Reading a Modelled Antibody Interface: Replacements Against a Cupin-Domain Protein

The target is the (S)-ureidoglycine aminohydrolase cupin domain-containing protein from Aureimonas, and the sequence used may be one domain of it. The binder is an antibody Fv, a heavy and a light variable domain. Structures and outcomes alike are computed, not measured: each effect described here reflects how favorably a structure prediction model rates the interface. Whether any of these designs really binds is unknown.

Target sequence: MTMPIFNISDDIDLTPAMPAQGREGGSYRRQIWQDSTENGTIIAVWKAESGIYNYPGRDLEETFVVVEGEAIYSQADETPVTIGPGTIVSIAKGVPSRLEILSPFRKLATVIPKP

Starting design, heavy then light chain: VH: EVQLQESGPSLVKPSQTLSLTCSVTGDSITSDFWSWIRKFPGNKLEYMGYITRKGSTYYHPSLKSRISITRDTSKNQHYLQLSSVTTEDTATYYCANKHLQYWGEGTLVTVSA VL: DIVLTQSPATLSVTPGDSVSLSCRASQSVYRYLHWYQQKSHESPRLLIKYADELVSGIPSRFSGSGSGTDFTLSINSVETEDFGMYFCQQDWDLPSTFGGGTKLEIK

Predicted complex (target, then binder):
Amino acid sequence: MTMPIFNISDDIDLTPAMPAQGREGGSYRRQIWQDSTENGTIIAVWKAESGIYNYPGRDLEETFVVVEGEAIYSQADETPVTIGPGTIVSIAKGVPSRLEILSPFRKLATVIPKP
Amino acid sequence: EVQLQESGPSLVKPSQTLSLTCSVTGDSITSDFWSWIRKFPGNKLEYMGYITRKGSTYYHPSLKSRISITRDTSKNQHYLQLSSVTTEDTATYYCANKHLQYWGEGTLVTVSA
Amino acid sequence: DIVLTQSPATLSVTPGDSVSLSCRASQSVYRYLHWYQQKSHESPRLLIKYADELVSGIPSRFSGSGSGTDFTLSINSVETEDFGMYFCQQDWDLPSTFGGGTKLEIK
């Protein structure tokens, strides 16, 4: 079995994801890999155009690192902060979050669908 | 040091298109998102819409059929066009950045026969 | 659309008084609530962003508090240059909306 090797900077086949507020589209996602174990950990790339992306509290955990771009980011009632390349964010189960994407943005995410 | 200045006609007849220019100095318009806000008689403010760094736009739903926000990066200007105006479009029009940190001086536009 | 209700509509005070202005949202805007001052014949000026962050260059007598649906702008010891209109604005959801304003005037 050939080991999957992927460069995060590649412009790959992404499929539409959560739309930005007030329009159709705006973000795109590709699942790169999923562990076949009980918790089914997912590795995915998310790419977004400028816009606001509101996530309700989800029944999953997510950790992501910003690879490209800048955003204003907040969780729940926390004070919003600017994030950029190298920033690591961890989102606990049930915690709502918001990304206001300011420039072409790319993150690598690890998702645990059944924490 | 970022400064914004609106320009355009102060009187527009009903059914015509209102056209305003925002001139930006002190920074490139490609470094931020740019917006238009209007203030009606009686102190009601309305966020009309904005244009992104890549030229995509957002418009207030009530204006979507009549509004256009564009830009010219070589002139460092962005523009508002509002078609089919009525007297209800009489307001002071401001240009600003998206997060409303920088505001122009405002220009009163009266729509009257 | 998210409705912002400001109260009172008019607040008459003497310089030196401390005051609080209220803004209430029709649904949670979390901390995405900002405060502006507009004096006669001037453009609005951003005072407070994200509910409680004082903008650089704004006097420390201004402060903000709240989250979710209930927000307050406080002015400790009002000065004569503080009279004018005060607006709140949310940018949690599109369209971004403003409150109807509070007029701060001399008693």
């Amino acid at each position: 079995m050939t080991m999957p090797i992927f460069n995060i900077s590649d412009d790959i086949d992404l499929t539409p994801a959560m739309p930005a507020q007030g329009r159709e589209g705006g973000s795109y996602r590709r699942q790169i890999w999923q562990d076949s174990t009980e918790n089914g950990t997912i590795i995915a790339v998310w790419k977004a155009e400028s816009g606001i992306y509101n996530y309700p509290g989800r029944d999953l955990e997510e950790t992501f690192v910003v690879v490209e771009g800048e955003a204003i980011y907040s969780q729940a009632d926390e004070t919003p902060v600017t994030i950029g390349p190298g920033t690591i964010v961890s989102i606990a189960k049930g915690v709502p979050s918001r990304l206001e994407i300011l420039s072409p943005f790319r993150k690598l995410a690890t998702v645990i669908p059944k924490p | 040091e970022v400064q914004l200045q609106e320009s355009g006609p102060s009187l527009v007849k009903p059914s015509q298109t209102l056209s305003l220019t925002c001139s930006v100095t002190g920074d490139s318009i490609t470094s931020d998102f740019w917006s238009w806000i209007r203030k009606f008689p009686g102190n009601k403010l309305e966020y009309m819409g904005y244009i992104t760094r890549k030229g995509s736009t957002y418009y207030h739903p009530s204006l979507k059929s009549r509004i256009s926000i564009t830009r010219d990066t070589s002139k460092n200007q962005h523009y508002l066009q509002l078609s089919s105006v009525t007297t209800e479009d009489t307001a002071t029009y401001y240009c600003a950045n998206k997060h409303l940190q920088y505001w122009g001086e405002g220009t009163l536009v009266t729509v009257s026969a | 659309d998210i409705v912002l209700t400001q109260s009172p509509a008019t607040l008459s005070v003497t310089p030196g008084d401390s005051v609080s202005l209220s803004c209430r949202a029709s649904q949670s805007v979390y901390r995405y609530l900002h405060w502006y001052q507009q004096k006669s014949h001037e453009s609005p000026r951003l005072l407070i962003k994200y509910a409680d962050e004082l903008v650089s260059g704004i006097p420390s007598r201004f402060s903000g508090s709240g989250s979710g649906t209930d927000f307050t702008l406080s002015i400790n010891s009002v000065e004569t240059e503080d009279f004018g209109m005060y607006f709140c604005q949310q940018d949690w959801d599109l369209p971004s909306t403003f409150g109807g304003g509070t007029k701060l005037e001399i008693k």

Binder residues carry the prefix H: or L:, and each chain is numbered sequentially from its first residue. Residues without a prefix belong to the target.

In the starting model, the binder covers a patch of strands and loops that carries several charges. On the heavy chain, H:F33 and H:T52 lie against the target's S50, H:R53 hydrogen-bonds to the backbone of L102, and H:K98 forms a salt bridge with E100, beside H:H99. On the light chain, L:R31 sits by the acidic loop residues D77 and E78, L:Y32 reaches S74, P80 and R98, and L:W92 covers N54 and R98. L:D93 hydrogen-bonds to Q21 and N54, and L:L94 rests on Q21.

The first step is H:T52→D in the second heavy-chain loop, and it is predicted to be strongly advantageous. Threonine only makes contact with the target's S50. Aspartate hydrogen-bonds to S50 and also forms a salt bridge with R23. The likely reason is charge: an acidic side chain now faces a basic one. The replacement is carried forward in the working design.

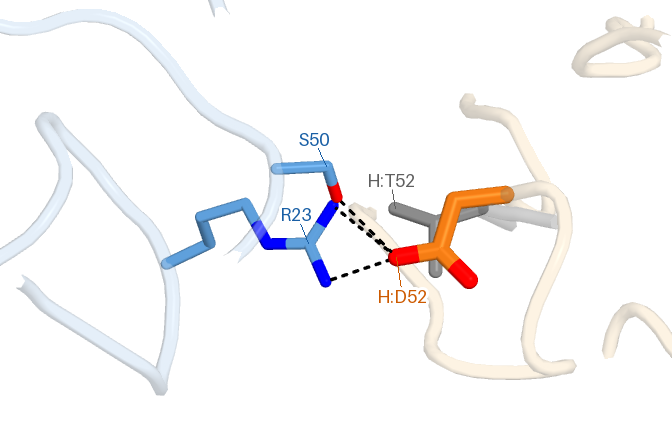
Close-up of H:T52→D, with the old side chain gray, the new one orange, and the target's R23 and S50 blue. Throughout, dashed lines are the polar contacts of just the one model drawn; only those that persist from model to model count as bonds in the text.

Next come two light-chain replacements together, L:Y50→I and L:D91→Q. The pair is predicted to be damaging, so the working design stays as it was. L:I50 still touches the target's P80, as the tyrosine did, and residue 91 keeps its backbone hydrogen bond to R98. Glutamine even removes a negative charge that sat close to the target's E100. The contacts do not explain the loss, and the pair cannot say which replacement causes it.

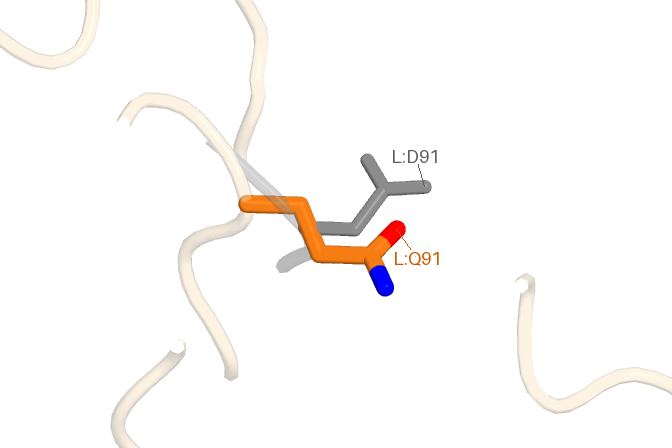
Close-up of L:D91→Q, with no target residue close enough to be drawn.

The step L:L94→F is predicted to be severely damaging, and it is not kept. Leucine sits lightly against the target's Q21 and I52, whereas phenylalanine makes only slight contact with E24. On the heavy chain, the salt bridges from H:D52 to R23 and from H:R53 to E70 both disappear from the model. Perhaps the larger aromatic side chain does not fit here without disturbing the rest of the interface.

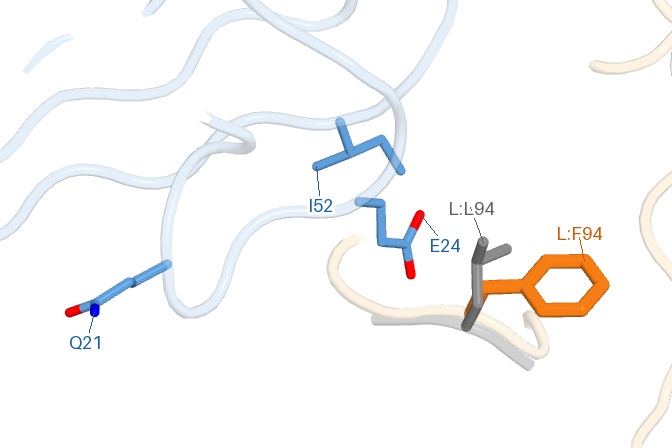
Close-up of L:L94→F, with the target's Q21, E24 and I52.

L:R31→A and L:D93→H are made together, and the combination is predicted to be severely damaging. The working design is unchanged. L:R31 lies along the target's D77, E78 and T79 and hydrogen-bonds to T79; alanine keeps only a faint contact with D77. L:H93 gives up the bond to Q21 and turns to E24, while the H:D52 salt bridge with R23 is lost. Removing a basic side chain from an acidic loop probably contributes, though the pair does not isolate it.

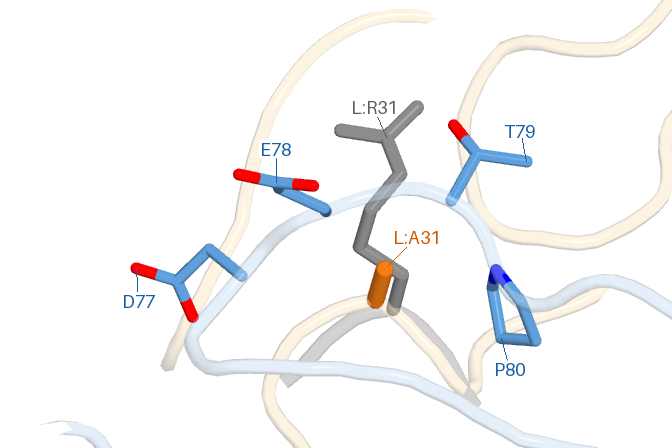
Close-up of L:R31→A, with the target's D77, E78, T79 and P80.

Another pair from the first light-chain loop follows, L:R31→S and L:Y32→H. It too is predicted to be severely damaging and is set aside. Serine makes only weak contact with the target's D77, E78 and P80. Histidine keeps the hydrogen bond to S74 and still touches P80 and R98, so most of that residue's contacts survive. This makes the lost positive charge at position 31 a plausible cause, but the two replacements are not separated.

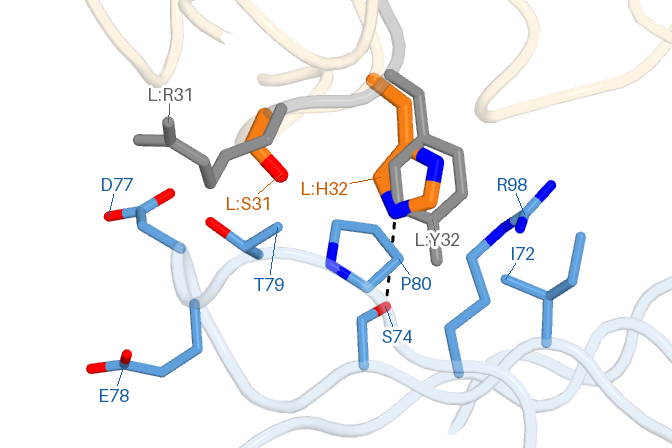
Close-up of L:R31→S and L:Y32→H, with the target's I72, S74, D77, E78, T79, P80 and R98.

L:Y32→K is a single replacement, and it is predicted to be severely damaging; the tyrosine stays. L:Y32 hydrogen-bonds to the target's S74 and lies against S74, P80 and R98. The model cannot place the lysine with any confidence. A likely reason is that lysine has no aromatic ring and brings a positive charge toward the positively charged R98.

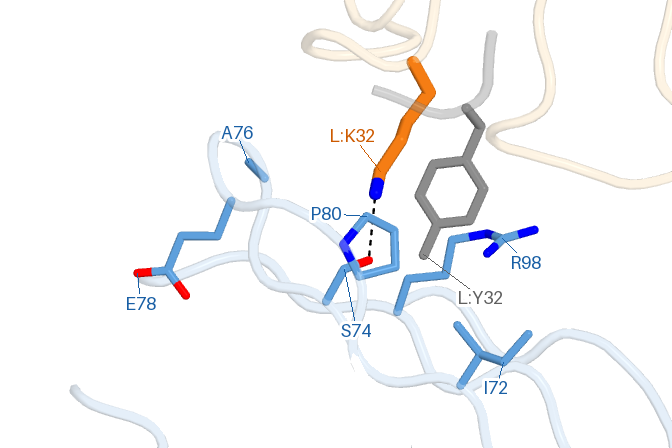
Close-up of L:Y32→K, with the target's I72, S74, A76, E78, P80 and R98.

At H:S56→T, the prediction is essentially level: the replacement is tolerated but not adopted. Serine only grazes the target's R23, and threonine, slightly larger, makes fuller contact with it. Meanwhile H:R53 loses its salt bridge with E70 and its contact with L102. The small local gain may simply be offset by those losses.

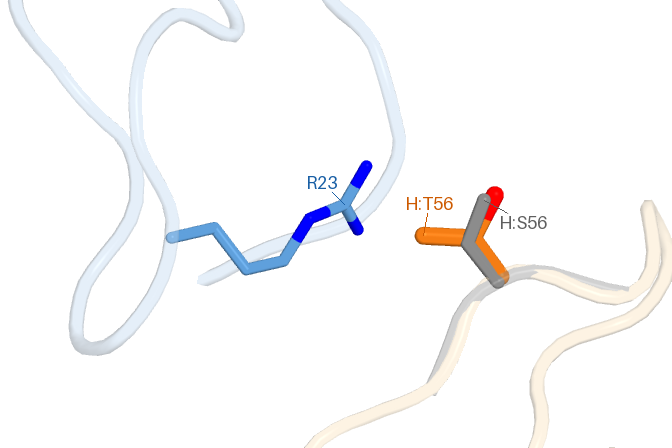
Close-up of H:S56→T, with the target's R23.

L:R31→Q, made alone, is predicted to be severely damaging, and the working design keeps its arginine. Glutamine is polar and fairly long, yet it only skims the target's D77, E78, T79 and P80, and the hydrogen bond to T79 is gone. Since glutamine has no charge, the result suggests that polarity alone does not replace a positive charge beside D77 and E78.

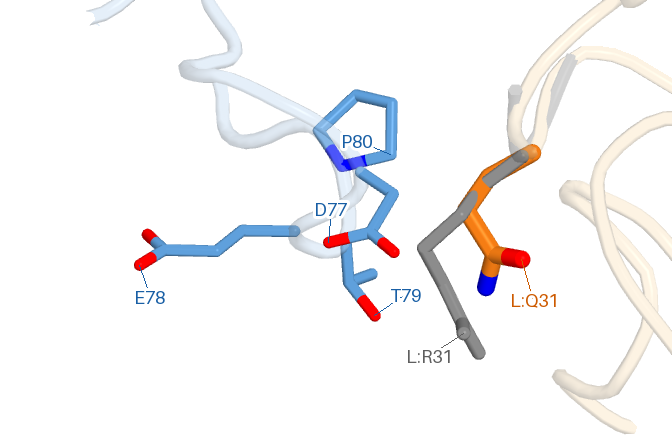
Close-up of L:R31→Q, with the target's D77, E78, T79 and P80.

H:D52→S and L:Y30→W are made together and are predicted to be severely damaging, so neither is carried forward. H:D52 holds the salt bridge with the target's R23 and a hydrogen bond to S50, and L:Y30 rests against A76. Neither new side chain gets a reliable position in the model. Losing the acidic partner of R23 is a likely contributor, but the tryptophan could matter as well.

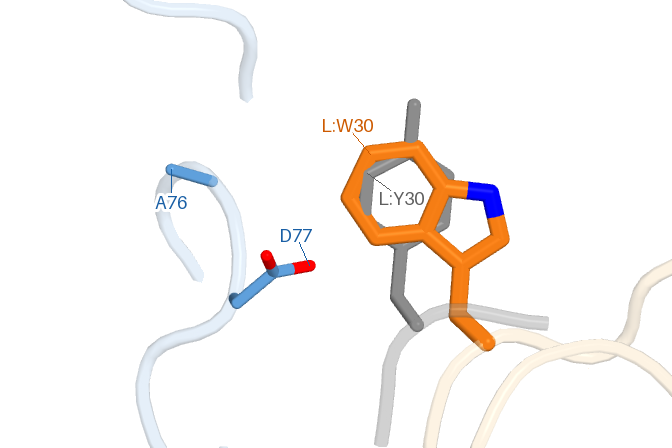
Close-up of L:Y30→W, with the target's A76 and D77.

The next step joins H:K98→R in the third heavy-chain loop to L:W92→Y in the third light-chain loop. The pair is predicted to be advantageous, and both replacements enter the working design. H:R98 keeps the salt bridge with the target's E100, although it also lies near the target's own R98, a like charge. L:Y92 keeps the tryptophan's contacts with N54 and R98, and L:D93 regains a hydrogen bond to N54. Both replacements preserve the chemical character of the original residue, which may be why the contacts hold. The gain cannot be assigned to either one.

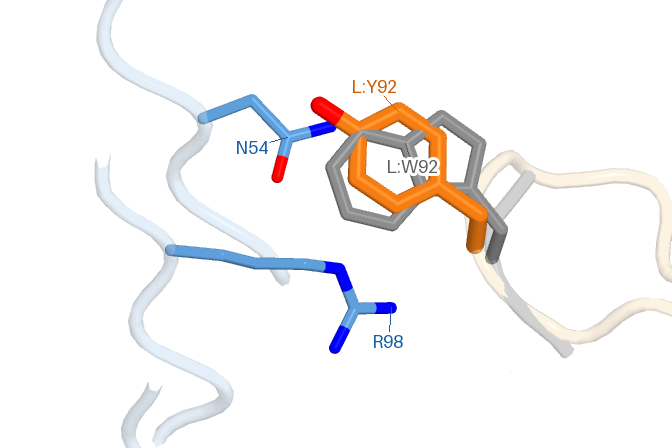
Close-up of L:W92→Y, with the target's N54 and R98.

L:D93→L is predicted to be tolerated, with no real change, and the working design keeps aspartate. The aspartate hydrogen-bonds to the target's Q21 and N54; leucine, which cannot form such bonds through its side chain, only brushes the same two residues. The level result suggests that these hydrogen bonds add little to the predicted binding.

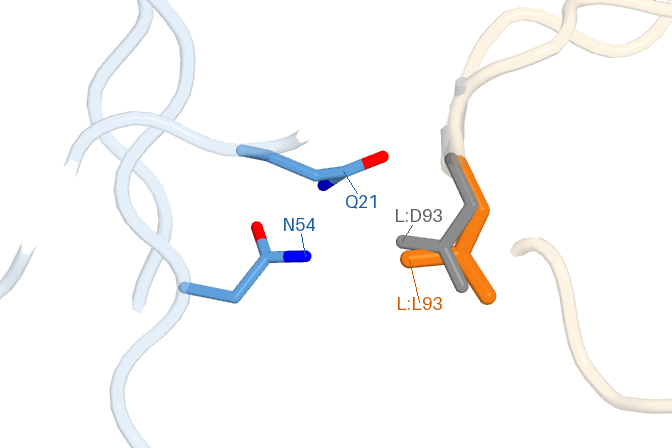
Close-up of L:D93→L, with the target's Q21 and N54.

H:T57→D is also predicted to be tolerated, about level with the working design, which does not change. Threonine lies just within reach of the target's G22. With aspartate in place, residue 57 forms a hydrogen bond to R23, but through its backbone. The new acidic side chain forms no salt bridge in the model, which may be why its charge brings no benefit.

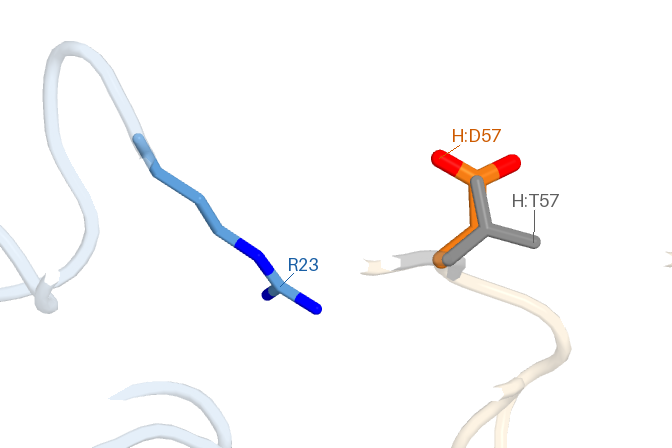
Close-up of H:T57→D, with the target's R23.

With H:R53→W, the prediction is damaging, and arginine is retained. H:R53 forms a salt bridge with the target's E70. Tryptophan gives that up and spreads over S50, L102, S103 and P104 instead. It therefore touches more residues yet is rated lower, which suggests that the charge pairing with E70 is worth more here than added aromatic contact.

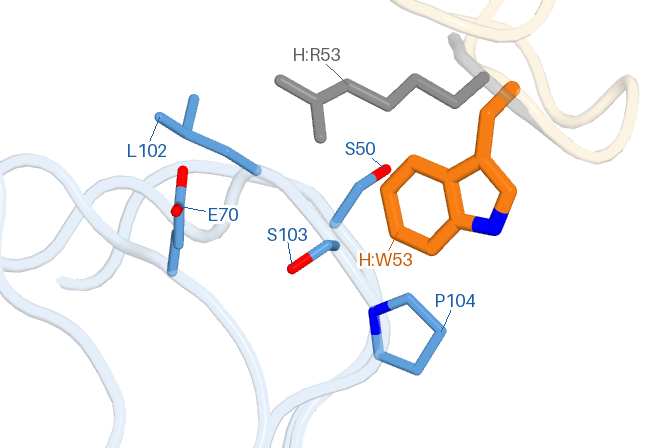
Close-up of H:R53→W, with the target's S50, E70, L102, S103 and P104.

H:S56→A and L:R31→W come together and are predicted to be severely damaging; the working design stands. Alanine loses the hydrogen bond from H:S56 to the target's R23 and has no steady contact. L:W31 is well engaged, touching D77, T79 and P80 and hydrogen-bonding to the backbone of D77. It carries no positive charge, however, and that may outweigh its contacts, though the share due to H:A56 is unknown.

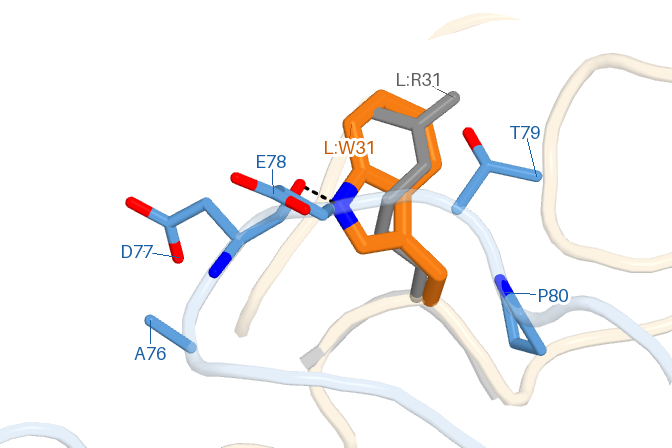
Close-up of L:R31→W, with the target's A76, D77, E78, T79 and P80.

L:D91→L, on its own, is predicted to be severely damaging, and aspartate remains. The backbone hydrogen bond from residue 91 to the target's R98 survives, and new hydrogen bonds even appear, from H:Y50 to R23 and from L:Y32 to R98. The listed contacts give no reason for so large a loss. What the step does show is that the model disfavors leucine here.

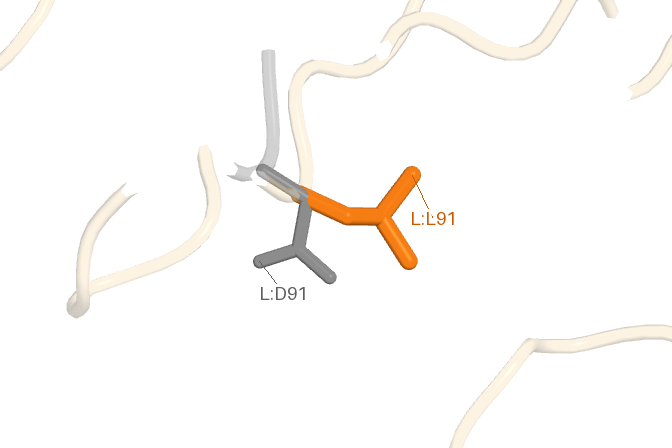
Close-up of L:D91→L, with no target residue close enough to be drawn.

The pair H:D32→N and L:V55→E is predicted to be tolerated, with no meaningful change, and is not adopted. None of the four side chains, old or new, has a steady contact with the target. Positions that do not touch the target may well have little influence on the predicted interface.

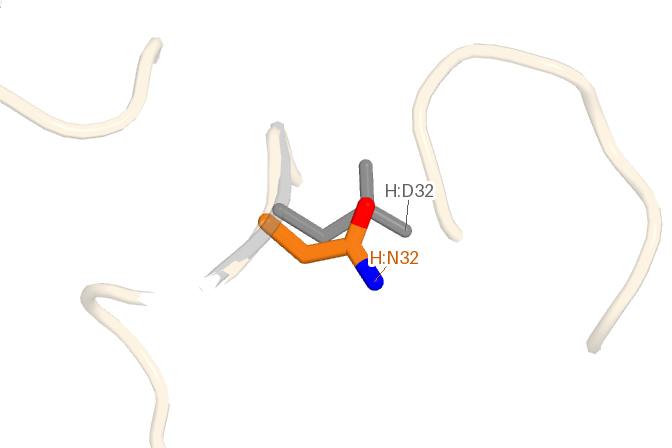
Close-up of H:D32→N, with no target residue close enough to be drawn.

L:Y32→S and L:Y92→L together are predicted to be damaging, and both tyrosines stay. L:S32 loses the hydrogen bond to the target's S74 and hardly reaches R98. L:L92 keeps its backbone hydrogen bond to R98 and touches N54, but no longer lies against R98. The hydrogen bonds from L:D93 to Q21 and N54 vanish too. Losing two aromatic rings next to R98 is a reasonable explanation, without showing which matters more.

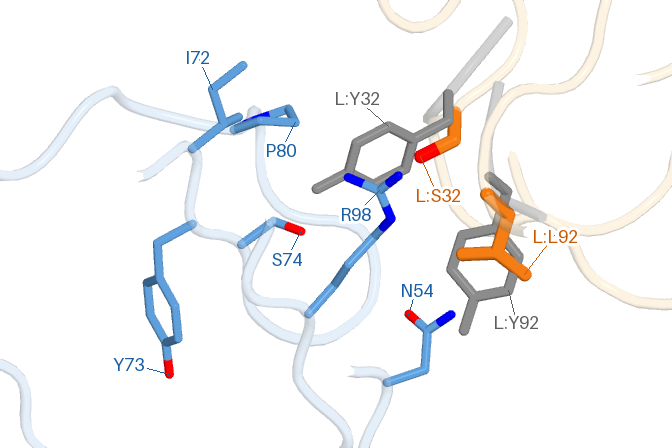
Close-up of L:Y32→S and L:Y92→L, with the target's N54, I72, Y73, S74, P80 and R98.

H:R98→N is joined to L:R31→T, and the pair is predicted to be severely damaging. Asparagine makes only slight contact with the target's E100 and L102, so the salt bridge with E100 is lost. Threonine still touches D77 but no longer E78. Each replacement removes a positive charge that sat near acidic target residues, which probably explains the fall, though not how it divides between them.

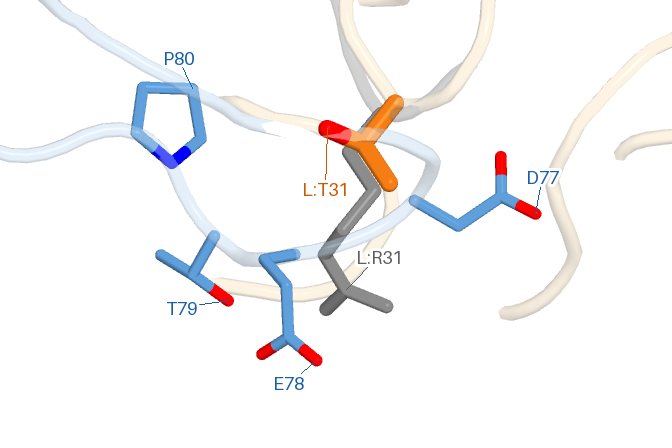
Close-up of L:R31→T, with the target's D77, E78, T79 and P80.

The best design overall is therefore the working design that emerged from the H:K98→R and L:W92→Y step. It differs from the start by H:T52→D, H:K98→R and L:W92→Y, and is predicted to be strongly advantageous over it, with a confidently modelled interface.

Best design, heavy then light chain: VH: EVQLQESGPSLVKPSQTLSLTCSVTGDSITSDFWSWIRKFPGNKLEYMGYIDRKGSTYYHPSLKSRISITRDTSKNQHYLQLSSVTTEDTATYYCANRHLQYWGEGTLVTVSA VL: DIVLTQSPATLSVTPGDSVSLSCRASQSVYRYLHWYQQKSHESPRLLIKYADELVSGIPSRFSGSGSGTDFTLSINSVETEDFGMYFCQQDYDLPSTFGGGTKLEIK

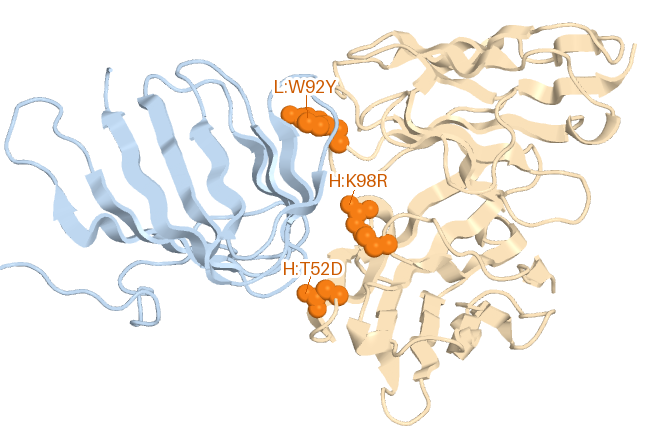
The whole final complex, with the target pale blue, the binder pale orange, and the side chains that differ from the start shown as orange spheres.

Taken together, the predictions favor a binder that answers this target's charges. Position H:52 wants an acidic side chain for the target's R23. H:53 favors arginine, paired with E70, over a large aromatic. H:98 appears to want a basic residue for E100, though its neutral variant was tried only alongside a change at L:31. L:31 wants arginine beside D77 and E78: glutamine alone is severely damaging, and alanine, serine, threonine and tryptophan fare just as badly in pairs.

Around the target's R98, the predictions favor tyrosine at L:32, where lysine is clearly disfavored, and probably an aromatic residue at L:92, whose variants were all tested in company. L:91 should stay aspartate, for reasons the contacts leave open, and L:94 should stay leucine rather than the bulkier phenylalanine. There is more freedom at L:93, where leucine is tolerated, at H:56, where threonine is, and at H:57, where aspartate is. The main things to avoid are removing a charge that already has an opposite partner, placing a positive charge at L:32, and assuming that more contact means a better predicted interface.